The target is Replication factor A protein 3 from Pezizomycotina: MADQTPRINAPLLEQFTHQTVRILGKVTQLRGEQATIDASGNINLHLNRDSHLTLNNAVEVIGKVNQDLSVRVLSSTDFGSNIDFTAADAVVDVTHRYKEIFYGED

The starting binder is a nanobody: QVQLVESGGGSVQAGGSLRLSCAASGQTENIVVFGWFRQAPGKEREGVAALTGLFLETYYADSVKGRFTVSLDNAKNTVYLQMNSLKPEDTALYYCAAWRYSLDGGGKLIVNEYWGQGTQVTVSA

Co-folded model of the target and the binder:
């Protein structure tokens, strides 16, 4: 289980400042090198030159949470337009209840 | 609402293999996580392996990584734990768990957990 990047959503951002996280969200704004995703709340993204987001699609980002709760994107994966975000929130909830199995904490 | 029935436990010598099964029945829609846990006498229950349905991700405790494999047969709503290279310290009661989501009347996310009765695995030196 070592080196599993924690999966979070917007309500968890404050607990993960300065950490690398995994977030699935719906792309709601794209403006140059910045984007907004909705993952049970709005998250501002700072994109890199390899980021390819599609408005209204689900995207999974791996990125570092800044002090202002924006996320600097390291990589992104397009998950398309048919994603059950309620199921995604449920996975986040379960995985943070059982951190020892999912994230290697004893 | 969800019933989990484990099978496949038993006694083997060290180095042997066992395959556990966990069949889910009842309201199995919206199950988003399956997990395997174990509890040895005098120890706390610990997570062994887990699988997420939506992300198709598998997770393993460090003590079993490389030896155990979790998998899901979605058509049968059955999760498996293949246990290879078994050691005496793997001796425990193994539990299957599942997490199912639903929404309440106000649209609020509810996640319920369900547990099986457990199946005994005994590994002799």
């Amino acid at each position: 289980m070592a080196d599993q990047t924690p999966r979070i959503n917007a309500p968890l951002l404050e607990q993960f400042t300065h950490q690398t996280v995994r977030i699935l969200g719906k792309v709601t704004q794209l403006r140059g090198e910045q984007a907004t995703i909705d993952a049970s709340g709005n998250i501002n993204l700072h994109l890199n030159r390899d980021s390819h987001l599609t408005l209204n699609n689900a995207v999974e980002v791996i990125g570092k949470v800044n002090q202002d709760l924006s996320v600097r994107v390291l990589s992104s994966t397009d998950f398309g337009s048919n994603i059950d975000f309620t199921a995604a929130d449920a996975v986040v909830d379960v995985t943070h209840r059982y951190k020892e199995i999912f994230y290697g904490e004893d | 609402q969800v019933q989990l029935v484990e099978s496949g436990g038993g006694s083997v010598q060290a180095g042997g293999s066992l395959r556990l099964s966990c069949a889910a029945s009842g309201q199995t829609e919206n199950i988003v996580v399956f997990g395997w846990f174990r509890q040895a006498p005098g120890k706390e229950r610990e997570g062994v392996a887990a699988l997420t349905g939506l992300f198709l991700e598998t997770y393993y405790a460090d003590s079993v990584k490389g030896r155990f494999t979790v998998s899901l047969d979605n058509a049968k709503n059955t999760v498996y734990l293949q246990m290879n290279s078994l050691k005496p310290e793997d001796t425990a009661l193994y539990y299957c768990a599942a997490w199912r989501y639903s929404l309440d009347g106000g649209g609020k996310l509810i996640v319920n957990e369900y547990w099986g009765q457990g199946t005994q695995v005994t590994v002799s030196a």

The site centres on a helical stretch of the target, T86 to F102, with a largely nonpolar face formed by A87, A90, V91, V94, Y98 and F102. Beside it lie L24, F79 and the charged R7, R22 and E60. Both chains are numbered sequentially, without an antibody scheme. All structures and binding outcomes here are computed predictions, untested by experiment. Each variant is built on the best design so far, the incumbent.

Would one expect L54V to bind less well than the incumbent? No, comparable binding is expected. In the binder's CDR2, valine rests against target A87 and A88 just as leucine does, which may be why the shorter side chain is tolerated. The starting design stays.

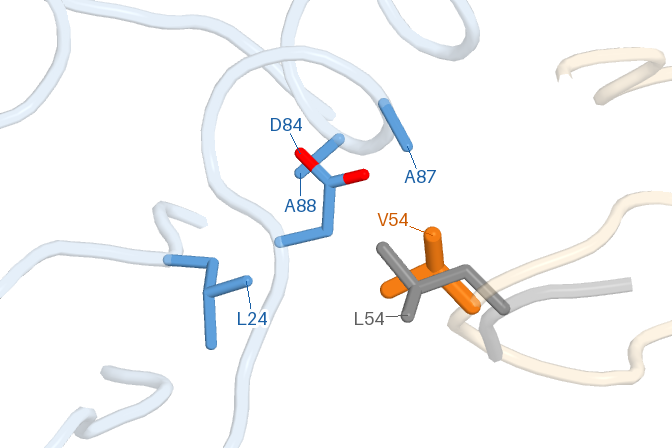
L54V near target L24, D84, A87 and A88, with the old side chain gray, the new one orange and target residues blue. Dashes in these pictures mark polar contacts in a single prediction; the text counts only contacts that most of the models share.

Does V111W make the binder less effective? Yes, it is predicted to be less effective. This CDR3 valine sits against target A90, D93 and R97, and its backbone hydrogen-bonds to R97. Tryptophan adds contact with V94 and a hydrogen bond to D93, but the backbone bond disappears, as does the bond from binder Y101 to target D84. The bulky ring probably displaces the loop.

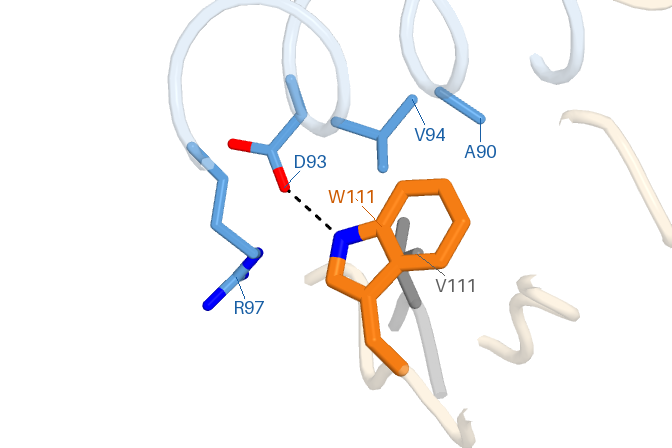
V111W beside target A90, D93, V94 and R97.

What does Y101R do to binding? Predicted binding weakens. The CDR3 tyrosine hydrogen-bonds to target D84 and lies across T86, A87 and A90. Arginine forms a salt bridge with D84 and a hydrogen bond to T86 but leaves A90, suggesting that polar gains cannot replace the ring's fit on the helix.

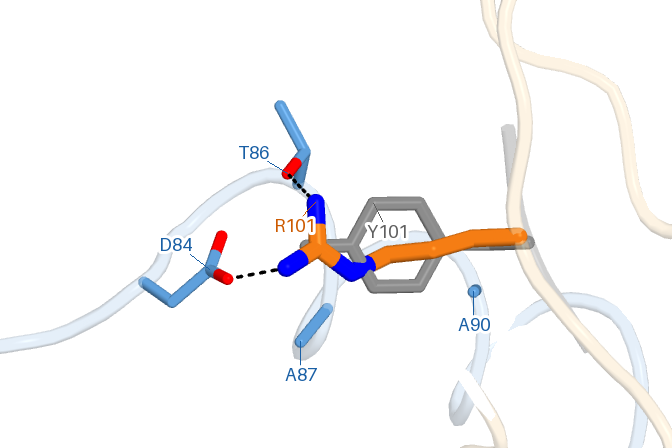
Y101R with target D84, T86, A87 and A90.

Is A50K+Y59K+L109V+E113D expected to bind less well than the incumbent? Yes, far weaker binding is predicted. Both CDR2 lysines still touch target F102, but bring charge to a nonpolar patch. In CDR3, valine only grazes target T86 and A90, whereas leucine covers D89 and A90, and the shorter aspartate loses glutamate's hydrogen bond to target Y98. Any of these could contribute.

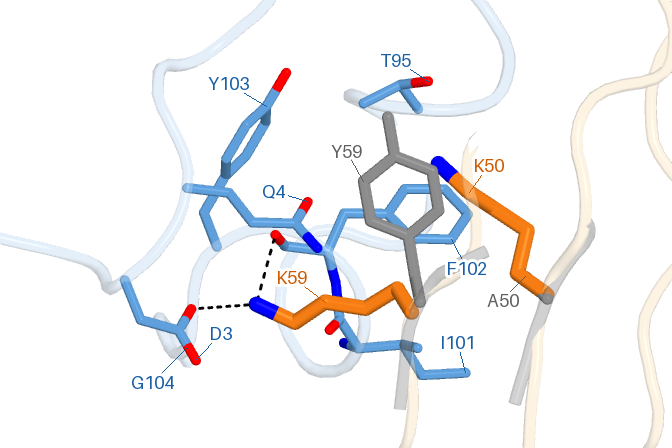
Y59K and A50K among target residues including Q4, I101 and F102.

Is the binder less effective with L109I? Yes, according to the prediction. The side chain keeps target D89 but trades A90 for T86. Isoleucine branches nearer the backbone than leucine, so shape seems to matter here even when size is unchanged.

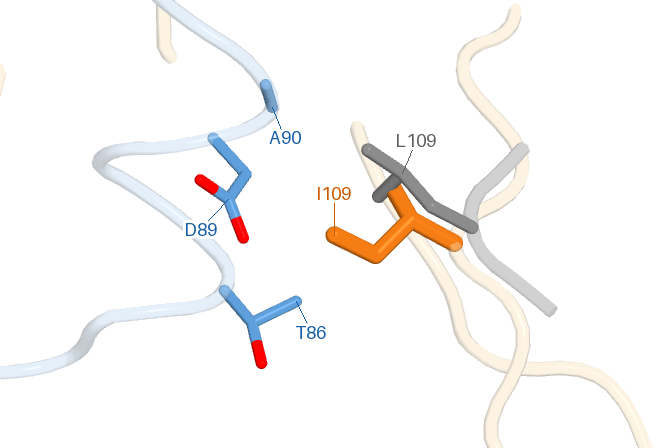
L109I against target T86, D89 and A90.

How does W99L+Y101E affect binding? Computed binding becomes weaker. In CDR3, tryptophan spans target V94 and Y98, while leucine reaches only V94. Glutamate gives up tyrosine's hydrogen bond to target D84 and puts a like charge near it. Lost packing and repulsion are both plausible causes, and the starting design remains the incumbent.

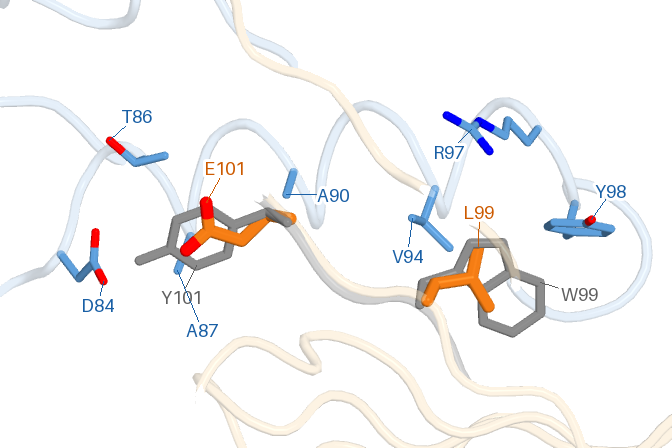
Y101E and W99L with target residues including D84, A90, V94 and Y98.

Is weaker binding predicted for T52D? No, better binding is predicted. Threonine and aspartate both touch target V91 from CDR2. Nearby, binder L54 now reaches V91 too, while binder F55 leaves target A88. The loop may settle more favorably, though the contacts offer no clear explanation. T52D is carried forward.

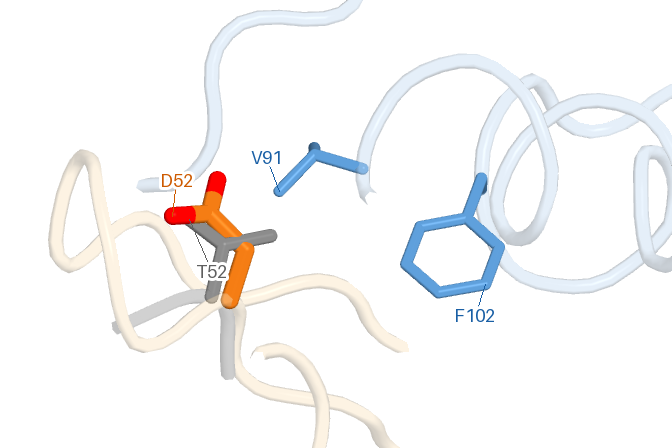
T52D near target V91 and F102.

Does V33I+F55Y render the binder less effective? No, it is modelled as more effective. In CDR1, isoleucine keeps valine's contact with target V94 and extends to F102. In CDR2, tyrosine meets the same target residues as phenylalanine: R7, L24, F79 and V91. Fuller nonpolar packing may help, although this variant does not separate the edits. Both join the incumbent.

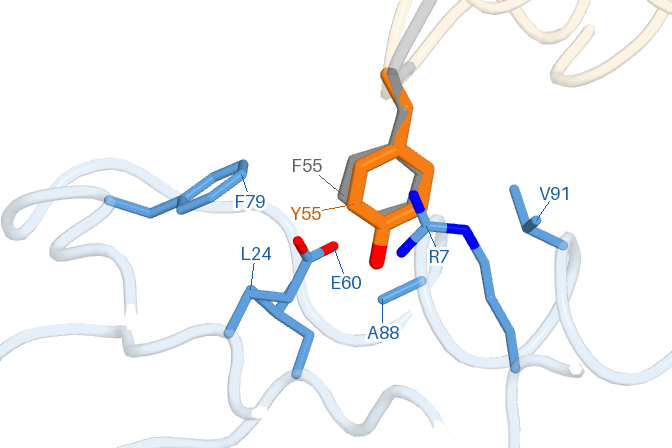
F55Y among target R7, L24, E60, F79, A88 and V91.

What consequence does Y59L have? Binding is predicted to weaken. The CDR2 tyrosine touches target I101 and F102, whereas leucine holds only F102, and binder framework residue F37 parts from target Y98. This end of the interface appears to loosen.

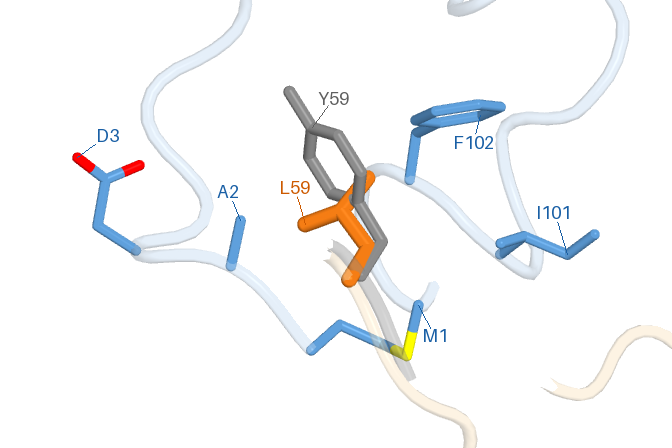
Y59L with target M1, A2, D3, I101 and F102.

Is L54V+E57D+Y101Q+L103F expected to bind less well than the incumbent? Yes, much less well. Binder positions 54 and 103 keep their partners, and position 57 retains salt bridges to target R7 and R22. Glutamine at 101 hydrogen-bonds to target D84, T86 and A87 but loses much of tyrosine's packing, and binder V111 loses its backbone bond to target R97. A disturbed CDR3 is a plausible cause, though no single edit can be blamed.

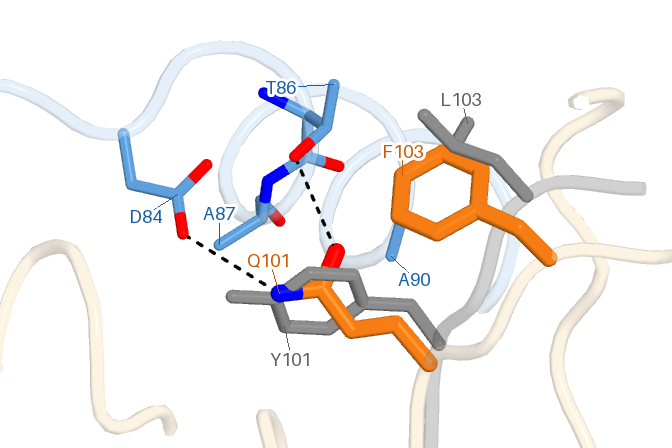
Y101Q and L103F beside target D84, T86, A87 and A90.

Does V111S reduce the binder's effectiveness? Yes, a reduction is predicted. Serine hydrogen-bonds to target D93 but gives up valine's packing against A90, D93 and R97, along with the backbone bond to R97. Since tryptophan also fares worse, this position seems to suit a compact nonpolar side chain.

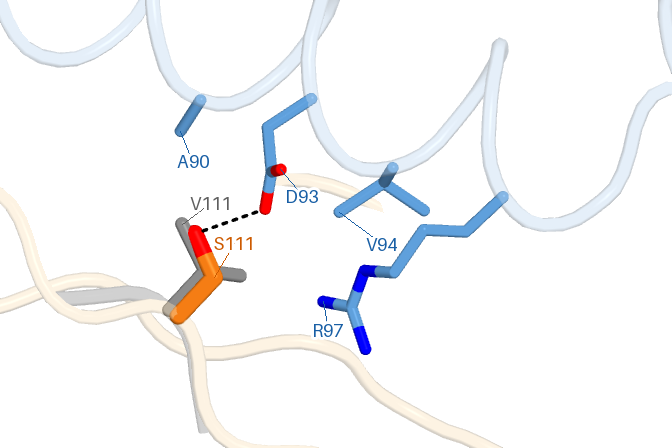
V111S beside target A90, D93, V94 and R97.

What happens to binding with L54F+L56D+W99F+K108N? Predicted binding becomes stronger. Phenylalanine at 54 keeps leucine's contacts with target A87, A88 and V91 and adds L24 and D84. At 99, phenylalanine spans target V94 and Y98 as tryptophan does. Binder positions 56 and 108 have no lasting contact before or after. The wider reach at 54 is a tempting explanation, but it is not isolated. All four edits are carried forward.

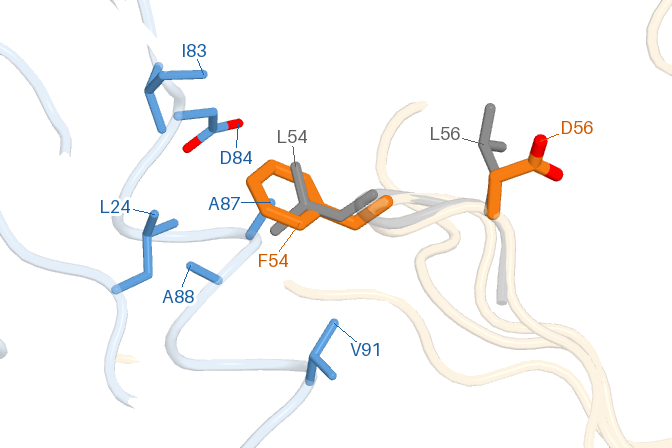
L54F and L56D with target L24, I83, D84, A87, A88 and V91.

Would one expect Y59D to weaken binding? No, similar binding is expected. Aspartate loses tyrosine's contact with target A2 but keeps I101 and F102, and binder F37 also gains target I101. Set against the leucine result, this hints that covering I101 matters more than having a ring. The incumbent keeps tyrosine.

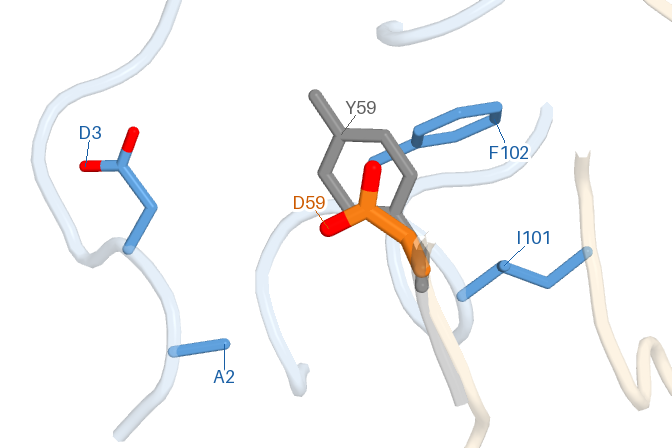
Y59D near target A2, D3, I101 and F102.

Does F54Y+Y55D+F99I+V111W leave the binder less effective? Yes, far less effective by prediction. The variant cannot be placed reliably on the target, so its contacts are unknown. The edits remove rings that face target L24 and F79 (from 55) and V94 and Y98 (from 99), and repeat the unfavorable V111W. Several disruptions may add up.

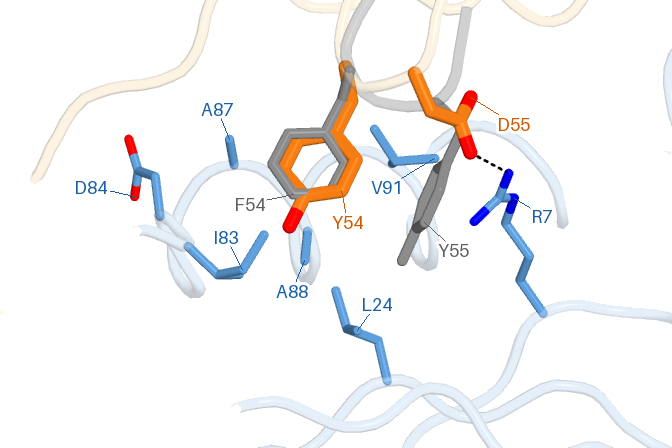
F54Y and Y55D with target residues including R7, L24, A87 and V91.

What effect does Y55E+E57W have? Modelled binding weakens. Glutamate at 55 forms a salt bridge with target R7, but abandons tyrosine's contacts with L24, F79 and V91 and approaches the negative E60. Tryptophan at 57 leans on target D3, R7 and R22, replacing salt bridges to both arginines. The ring and the acid seem better suited to their previous places.

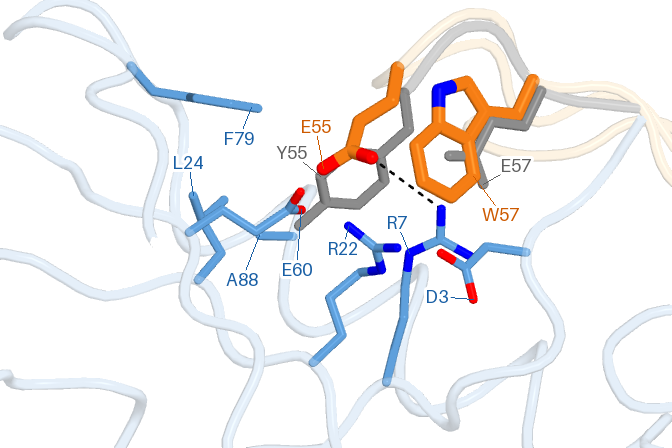
Y55E and E57W among target residues including R7, R22, L24, E60 and F79.

Is Y55F expected to bind less well than the incumbent? No, about equal binding is predicted. Phenylalanine keeps tyrosine's target partners and adds A88, while target V91 loses binder F54 and gains binder V32. The hydroxyl appears dispensable, which suggests that V33I drives the earlier paired gain, although the surrounding design now differs. Tyrosine stays.

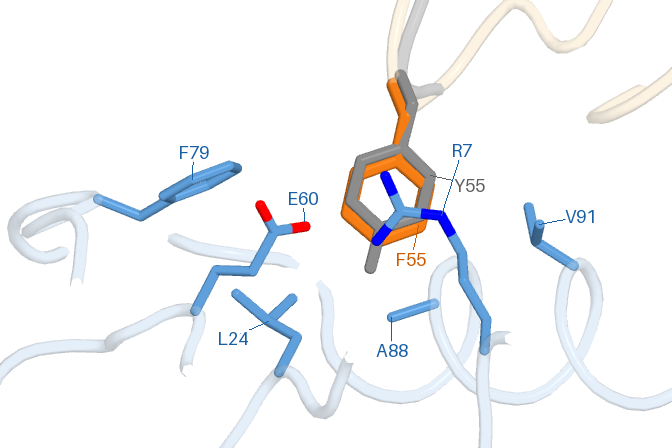
Y55F among target R7, L24, E60, F79, A88 and V91.

The best design overall carries V33I+T52D+L54F+F55Y+L56D+W99F+K108N and is predicted to bind far better than the start, with a confidently modelled interface: QVQLVESGGGSVQAGGSLRLSCAASGQTENIVIFGWFRQAPGKEREGVAALDGFYDETYYADSVKGRFTVSLDNAKNTVYLQMNSLKPEDTALYYCAAFRYSLDGGGNLIVNEYWGQGTQVTVSA

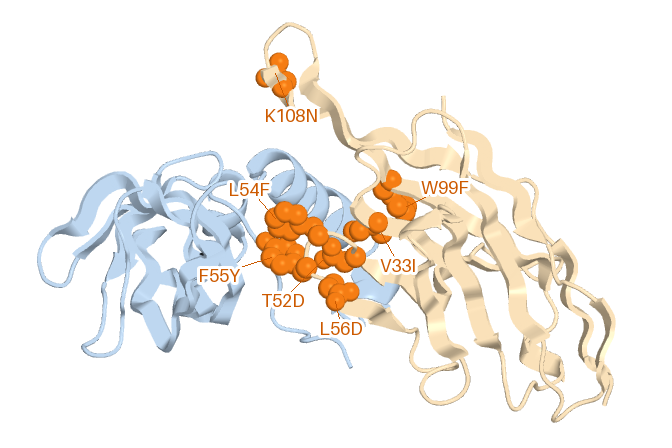
The final complex, with the target pale blue, the binder pale orange and side chains that differ from the start as orange spheres.

Against this target, the predictions favor close nonpolar cover of the helical face, with polar partners at its edges. In CDR2, that means rings at binder 54 and 55 over the target patch around L24 and V91, aspartate at 52, and an acid at 57 facing target R7 and R22. Isoleucine at binder 33 reaches target V94 and F102, and binder 59 does best when it touches both target I101 and F102.

In CDR3, they favor a ring at 99 across target V94 and Y98, tyrosine at 101 linking target D84 with the helix, leucine at 109 on target A90, and valine at 111 with its backbone bond to target R97. Glutamate at 113 pairs with target R97 and Y98 in the best design. The predictions disfavor a bulky or small polar residue at 111, branching near the backbone at 109, and trading the rings at 55 or 101 for charged or polar side chains, even when these add salt bridges or hydrogen bonds.